The target is phosphoribosyl-ATP pyrophosphatase from Methanoregula boonei.

Target sequence: MTHEGKEPVDLRVIRELWGVICERADCPDENSYTSRLLQDVKGIDKVLEKVGEESTEFILAVKNGVPERTTEEAADLFFHVLVALRAADVDLSGVIRELERRRK

Starting nanobody, numbered sequentially along its chain: EVQLVESGGGVVQPGGSLRLSCAASGFTLGHRAMSWVRQAPGKGPEWVSWIDKRGDDIFYADSVKGRFTISRDNSKNTLYLQMNSLRPEDTALYYCATDHYYWRNFDSSSQGTLVTVSS

Predicted complex (target, then binder):
């Protein structure tokens, strides 16, 4: 029996993605989608529009019962929520601490 | 098998126009945001334009804004780049790519299509 069947979901990629998002916010790059979102003339509203769009697409993917699409839309939604947190100057660690606080 | 095949490149005079196509097979283009990327001789890859899954949201590099237009036809599983007012500095190998926008990974399994702008 391998230990792989007992290991928790590895979330390192999320930490790395958050790091990239913060880097693109701090050091904008014209070749970066994240930087262009954060610098849009609509301000944070552009990012929030994407969150709304991806939320709707995720809901539809789940309702339609298409696992591959659901996975893709979930990834897109999660990414844009992280960008929105950064745009609102909210650190991901604060969200994690709030989840921990609710264990009780 | 996932493939992206670019076409429409060629030799054109400064000020001229070309229309590039990128035909996708092995996946549904309408499920993915897509980019055009170019690589000039002896240089690294340069992102050119990006279009979302539905074609409702589009970004351009500053160097091509106003001259290039990205579009997609999801029913034909094809991405397009209309290039107008071409300049010698637009000379490059052009290729399409997906999923790069999270991570800056410009990994293409295609040959691209060569655009040469010269008098």
């Amino acid at each position: 029996m391998t230990h792989e069947g007992k290991e928790p979901v590895d979330l390192r990629v999320i930490r790395e993605l958050w790091g990239v998002i913060c880097e693109r916010a701090d050091c904008p790059d014209e070749n970066s989608y994240t930087s262009r979102l954060l610098q849009d003339v609509k301000g944070i509203d552009k990012v929030l529009e994407k969150v709304g769009e991806e939320s709707t697409e995720f809901i539809l993917a789940v309702k339609n019962g298409v696992p591959e699409r659901t996975t893709e839309e979930a990834a897109d939604l999660f990414f844009h929520v992280l960008v929105a947190l950064r745009a609102a100057d909210v650190d991901l660690s604060g969200v994690i601490r709030e989840l921990e606080r609710r264990r009780k | 098998e996932v493939q992206l095949v670019e076409s429409g490149g060629g030799v054109v005079q400064p000020g001229g126009s070309l229309r590039l196509s990128c035909a996708a097979s092995g996946f549904t283009l309408g499920h993915r945001a897509m980019s055009w990327v170019r690589q000039a001789p002896g240089k690294g890859p340069e992102w050119v334009s990006w279009i979302d899954k539905r074609g409702d949201d589009i970004f351009y590099a500053d160097s091509v804004k106003g001259r290039f237009t990205i579009s997609r036809d999801n029913s034909k599983n094809t991405l397009y780049l209309q290039m107008n007012s071409l300049r010698p500095e637009d000379t490059a190998l052009y290729y399409c790519a997906t999923d790069h926008y999270y991570w800056r990974n410009f990994d293409s399994s295609s040959q691209g299509t060569l655009v040469t702008v010269s008098s």

All structures and binding outcomes here are computed predictions, and none has been checked by experiment.

## Trial 1: R104E

Q: Binder R104 rests against target R24, putting like charges side by side. What does the edit R104E do?

A: Predicted affinity rises sharply, and this variant becomes the parent sequence, the base for further edits. E104 forms a salt bridge with target R24 and a hydrogen bond to target S32. Turning repulsion into attraction probably outweighs the cost of lying near the target's acidic D29.

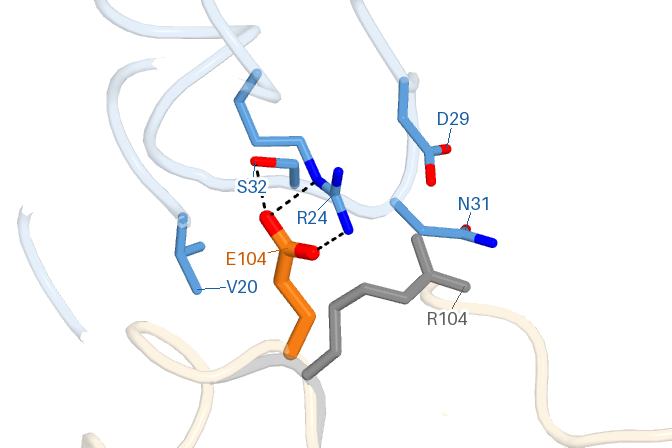
R104E beside target R24, D29 and S32, with the old side chain gray, the new one orange and target residues blue. Throughout, dashed lines are the polar contacts of just the one model drawn; the description keeps to bonds found in a majority of the models.

## Trial 2: Y101G/E104N/F106V

Q: Binder Y101 contacts target Y33, E104 holds target R24 and S32, and F106 meets target N31. How does Y101G/E104N/F106V fare?

A: It is a poorer predicted binder, so the parent sequence stays. None of the new residues keeps a steady hold on the target. The lost salt bridge to R24 is a plausible cause, though the other edits may contribute.

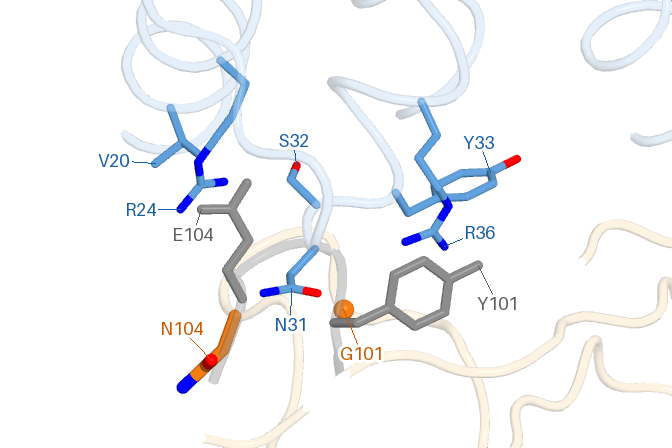
E104N and Y101G, with target R24, S32 and Y33.

## Trial 3: F59Y/Y101N/E104D

Q: Binder F59 lies against target Y33, R36 and K46, Y101 against target Y33, and E104 against target R24 and S32. What follows from F59Y/Y101N/E104D?

A: The variant is superior by the score and becomes the parent sequence. Y59 hydrogen-bonds to target D40, while N101 makes no lasting contact. D104 keeps the links to R24 and S32 and bonds to the Y33 backbone, and binder D99 gains a salt bridge with R36. The added polar pairings may together explain the gain.

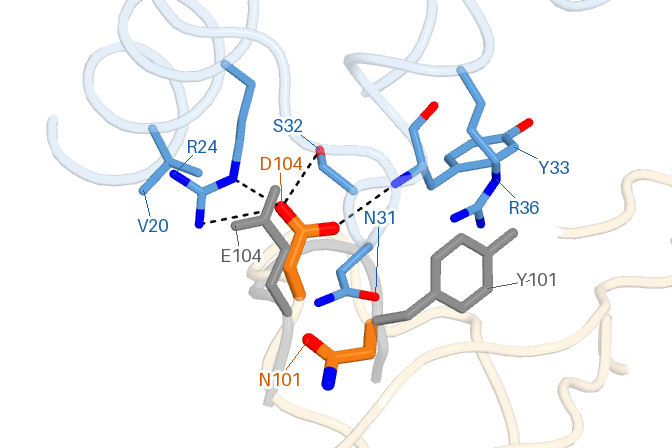
E104D and Y101N near target R24, S32, Y33 and R36.

## Trial 4: N101G/Y102Q/D104E

Q: Binder N101 has no steady partner, Y102 contacts target Y33, D76, F79 and H80, and D104 engages target R24, S32 and Y33. What happens with N101G/Y102Q/D104E?

A: Predicted affinity rises, and these edits join Y59 in the parent sequence. G101 only grazes the target. Q102 lies against target L17 and F79 and, like the tyrosine, hydrogen-bonds to D76, while E104 retains R24 and S32. A flexible glycine beside a slimmer polar residue may help the loop settle, but no single edit can be credited.

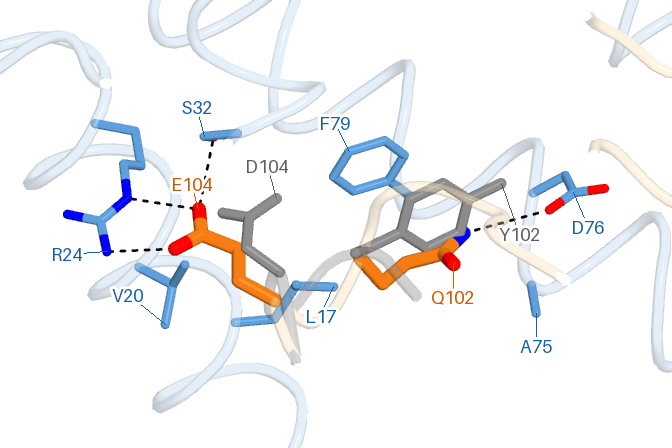
Y102Q and D104E among target L17, R24, S32, D76 and F79.

## Trial 5: H31M/R54Y/F106A

Q: Binder H31 hydrogen-bonds to target R69, R54 forms a salt bridge with target E57, and F106 brushes target N31. What is the effect of H31M/R54Y/F106A?

A: Predicted affinity falls steeply, and the edits are dropped. The model finds no reliable placement for this binder, so its contacts are unknown. Losing the polar links to R69 and E57 could be responsible.

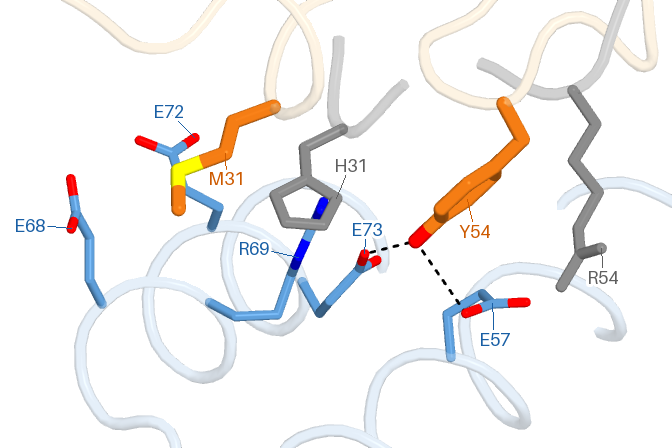
R54Y and H31M, with target E57, R69 and E73.

## Trial 6: Q102W

Q: Binder Q102 sits against target L17 and F79 and hydrogen-bonds to target D76. How does Q102W compare?

A: It is inferior by the score and is not kept. W102 presses against target A75, D76 and F79, but the hydrogen bond and the L17 contact are gone. A well-placed donor for D76 seems worth more here than a large ring.

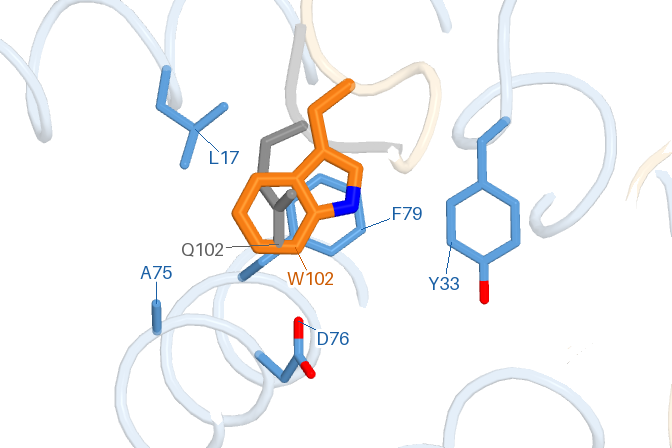
Q102W beside target L17, A75, D76 and F79.

## Trial 7: D99E

Q: In the parent sequence, binder D99 makes only slight contact with target R36. What comes of lengthening it with D99E?

A: The result is a much poorer predicted binder, and D99 stays. E99 just skims target N31 and R36, so the contacts do not explain the loss. Even an edit that preserves charge can be costly.

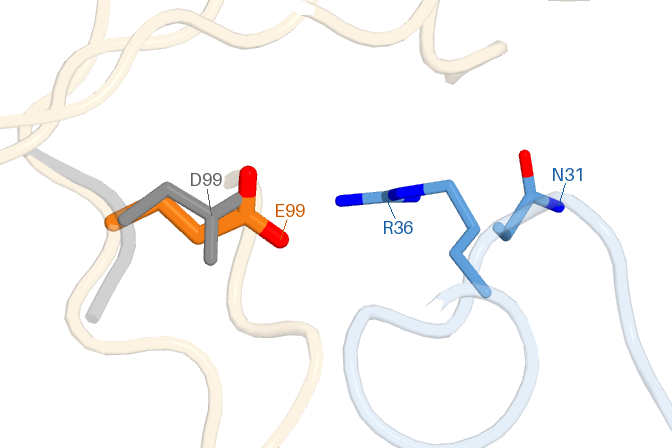
D99E near target N31 and R36.

## Trial 8: Y59E/W103M/E104N

Q: Binder Y59 contacts target Y33, R36 and D40, W103 covers target V13, E16, L17 and V20, and E104 pairs with target R24. What does Y59E/W103M/E104N do?

A: Predicted affinity falls a long way, leaving the parent sequence unchanged. E59 gains a salt bridge with R36 but sits near the like-charged D40. M103 loses V13 and V20, and N104 hardly reaches R24. Reduced hydrophobic cover and poorer charge matching may both matter, despite a new hydrogen bond from binder N105 to R24.

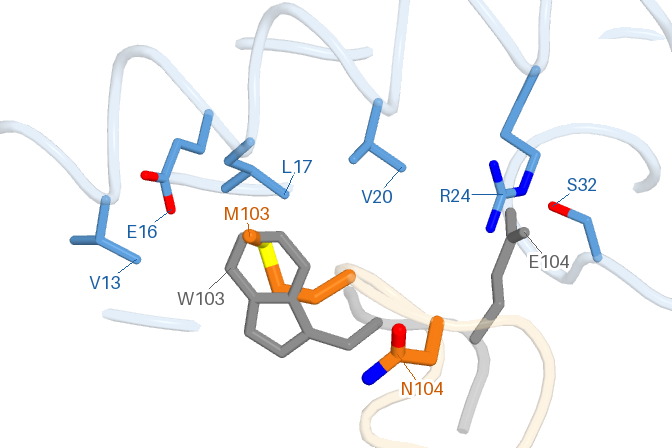
W103M and E104N, with target V13, L17, V20 and R24.

## Trial 9: K53Q/Q102Y/W103Y

Q: Binder K53 forms salt bridges with target E54, E73 and D76, Q102 bonds to target D76, and W103 lies along the target helix from V13 to V20. How does K53Q/Q102Y/W103Y rank?

A: It is far inferior by the score and is set aside. Q53 has only faint contact with D76. Y102 still hydrogen-bonds to D76, while Y103 reaches just target L17 and V20. The missing positive charge and the smaller ring at 103 are both likely costs.

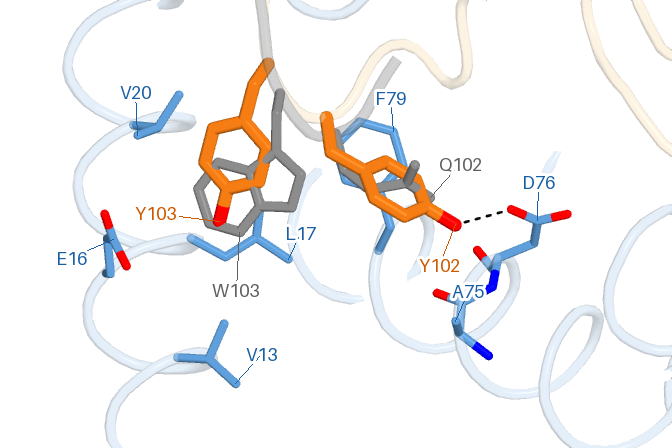
Q102Y and W103Y among target L17, V20, A75, D76 and F79.

## Trial 10: G101I/Q102L/E104D

Q: Binder G101 grazes target Y33, T34 and F79, Q102 bonds to target D76, and E104 holds target R24 and S32. What happens with G101I/Q102L/E104D?

A: Predicted affinity falls, and the parent sequence stands. I101 settles against Y33 and F79, and D104 preserves the salt bridge. L102 contacts target L17 and F79 but cannot hydrogen-bond to D76 through its side chain. As with Q102W, nonpolar contact may be a poor substitute for that bond.

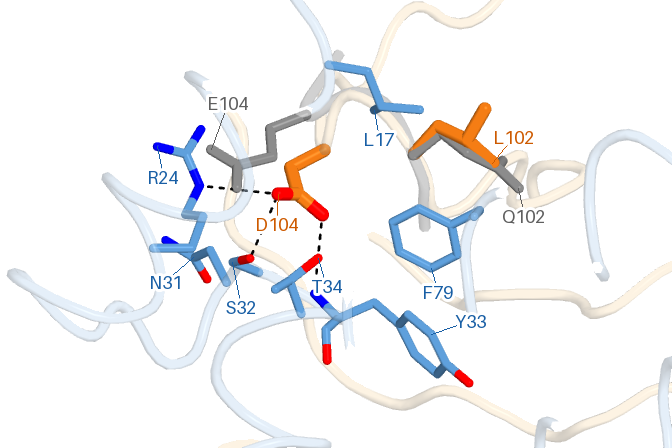
E104D and Q102L near target L17, R24, S32 and F79.

## Trial 11: K53Y

Q: Binder K53 reaches into the target's acidic cluster of E54, E73 and D76. What does K53Y do on its own?

A: It gives a far poorer predicted binder and is discarded. No dependable bound arrangement emerges. A neutral, bulky tyrosine cannot replace lysine's salt bridges, which suggests that this cluster needs a positive partner.

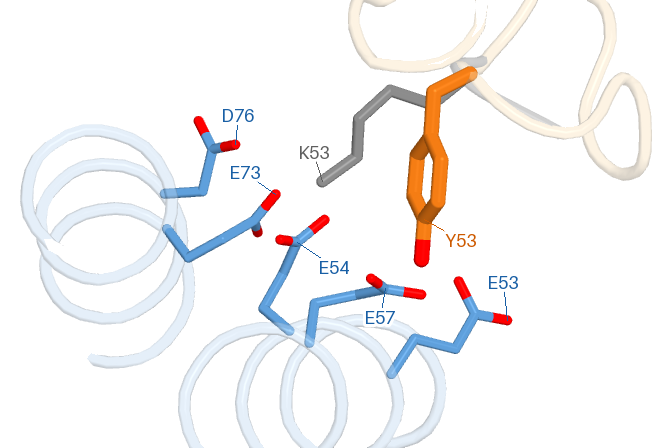
K53Y, overlaid on the parent sequence's pose, with target E54, E57, E73 and D76.

## Trial 12: D57G

Q: Binder D57 forms salt bridges with target K46 and K50. What is the effect of D57G?

A: Predicted affinity falls sharply, so D57 is retained. The complex cannot be modeled with confidence. Removing the carboxylate probably deprives these lysines of an important partner, and glycine may also loosen the binder's backbone.

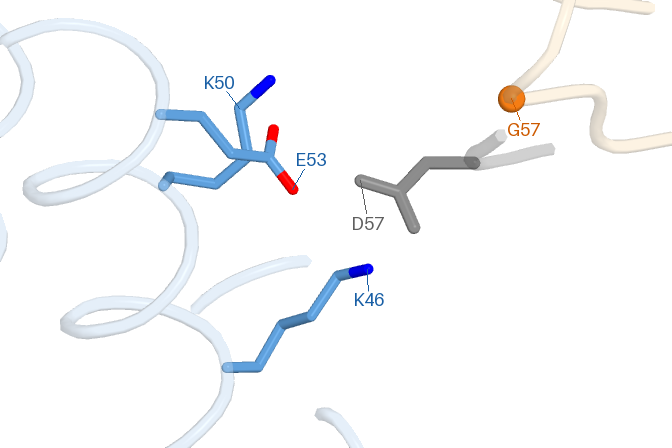
D57G beside target K46, K50 and E53.

## Trial 13: K53D/G101L/F106Y

Q: Binder K53 pairs with target E54, E73 and D76, G101 lightly meets target Y33, T34 and F79, and F106 brushes target N31. How does K53D/G101L/F106Y fare?

A: By the score it is greatly inferior, and it is not carried forward. Its position on the target is uncertain. An aspartate facing the acidic cluster would be expected to repel it, although that edit is not isolated here.

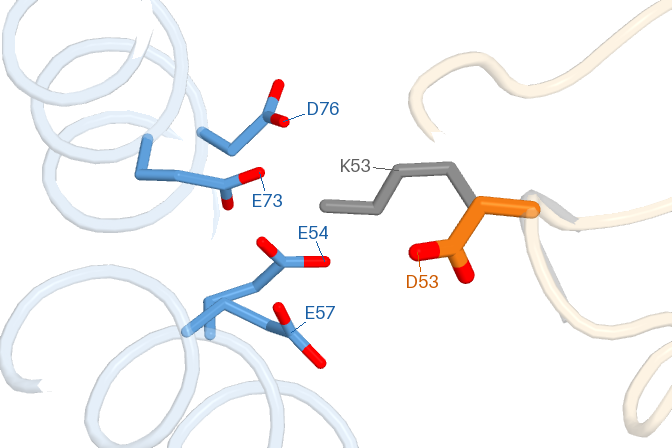
K53D, superimposed on the parent sequence's pose, with target E54, E57, E73 and D76.

## Trial 14: W50L/H100R/E104R

Q: Binder W50 rests on target Y33, H100 skims target Y33, D76 and F79, and E104 pairs with target R24. What follows from W50L/H100R/E104R?

A: This is a much poorer predicted binder, and the parent sequence remains. There is no trustworthy complex to inspect. E104R undoes the favorable edit of trial 1 and presumably restores repulsion with R24, and the other edits may add to the loss.

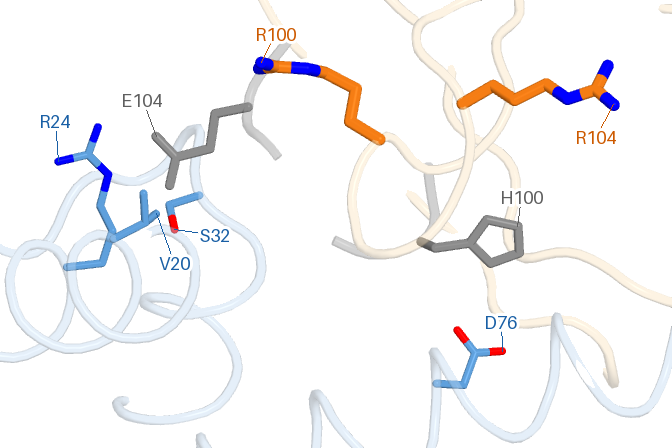
E104R and H100R, placed on the parent sequence's pose, with target R24, S32 and D76.

## Trial 15: D52N/G101Y/Q102W

Q: Binder D52 forms a salt bridge with target K50 near target E53, G101 grazes target Y33 and F79, and Q102 bonds to target D76. What does D52N/G101Y/Q102W do?

A: Predicted affinity falls, and the edits are left behind. Y101 lies against target Y33, D76, F79 and H80, but N52 loses the salt bridge and W102 the hydrogen bond. Binder W103 also loses contact with target E16 and L17, hinting that bulky neighbors displace it.

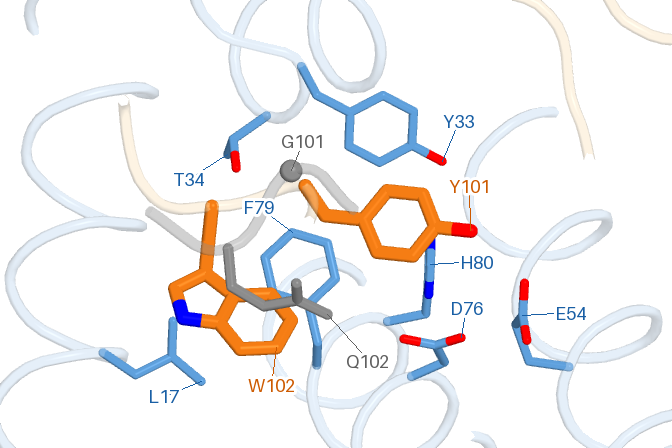
Q102W and G101Y among target L17, Y33, D76, F79 and H80.

## Trial 16: G101P

Q: Binder G101 has only glancing contact with target Y33, T34 and F79. How does G101P compare?

A: It proves far inferior by the score, so glycine stays. P101 fits against Y33 and F79, and these contacts do not account for the drop. Proline restricts the backbone and may prevent a loop shape that glycine allows.

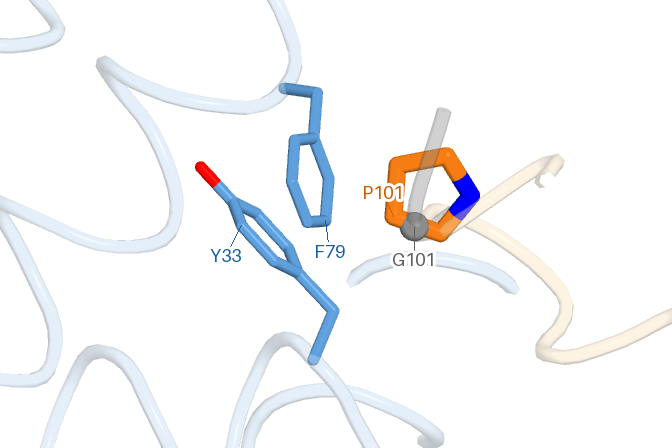
G101P beside target Y33 and F79.

## Trial 17: H100T/W103Y/N105R

Q: Binder H100 skims target Y33, D76 and F79, W103 covers target V13, E16, L17 and V20, and N105 has no steady partner. What happens with H100T/W103Y/N105R?

A: Predicted affinity falls heavily, and the parent sequence is kept. T100 scarcely reaches D76, Y103 holds only V20, and R105 finds no lasting contact. Reduced coverage of the target helix is a likely contributor, as in trials 8 and 9.

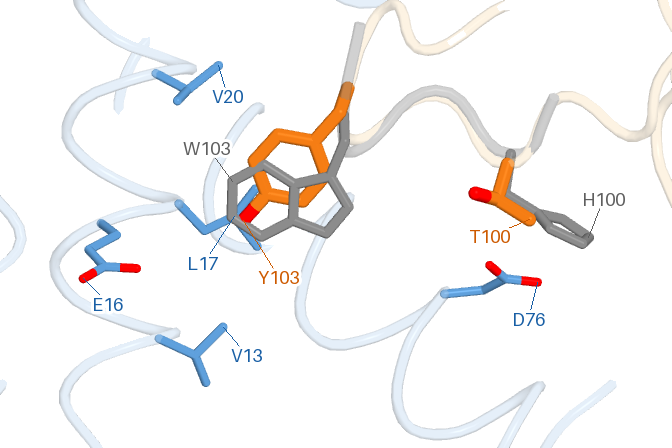
W103Y and H100T, with target V13, E16, L17, V20 and D76.

## Trial 18: H31Q/D57Q/W103V

Q: Binder H31 bonds to target R69, D57 pairs with target K46 and K50, and W103 lies along the target helix from V13 to V20. How does H31Q/D57Q/W103V rank?

A: It is a far poorer predicted binder and is not adopted. The model cannot settle on how it would bind. Neutralizing D57 and shrinking W103 could each remove an anchor, but the effects of the edits cannot be separated.

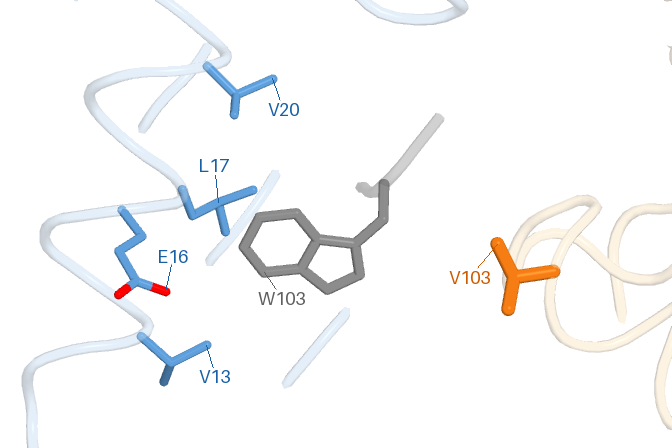
W103V, overlaid on the parent sequence's pose, with target V13, E16, L17 and V20.

## What the predictions favor

The best design overall comes from trial 4 and differs from the start by F59Y/Y101G/Y102Q/R104E. It is a far better predicted binder than the start, and its interface is modeled with moderate confidence.

Final sequence: EVQLVESGGGVVQPGGSLRLSCAASGFTLGHRAMSWVRQAPGKGPEWVSWIDKRGDDIYYADSVKGRFTISRDNSKNTLYLQMNSLRPEDTALYYCATDHGQWENFDSSSQGTLVTVSS

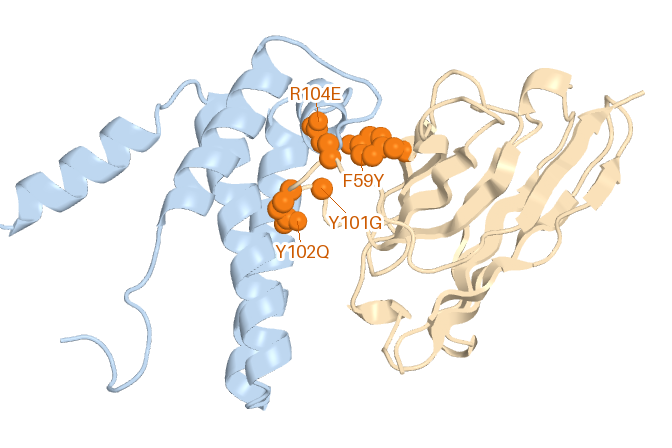
The whole final complex, with the target pale blue, the binder pale orange and side chains that differ from the start as orange spheres.

The predictions favor a binder that matches the target's charges patch by patch. That means an acidic side chain at binder position 104 for target R24 and S32, lysine at 53 for target E54, E73 and D76, and aspartate at 57 for target K46 and K50. Single edits support each of these. Binder D52, R54 and H31 add polar links to target K50, E57 and R69, respectively, though they are tested only in combination.

For packing, the models favor tryptophan at binder position 103 across target V13, L17 and V20, with binder W50 and Y59 against target Y33 and the Y59 hydroxyl reaching target D40. This evidence also comes from combined edits. Nearby in the binder, they favor aspartate at 99, a flexible glycine at 101 and a slim hydrogen-bond donor such as glutamine at 102 for target D76.

The predictions argue against a positive charge at binder position 104, removing the charge at 53 or 57, shrinking 103, lengthening 99, placing proline at 101, or trading the hydrogen bond at 102 for nonpolar bulk.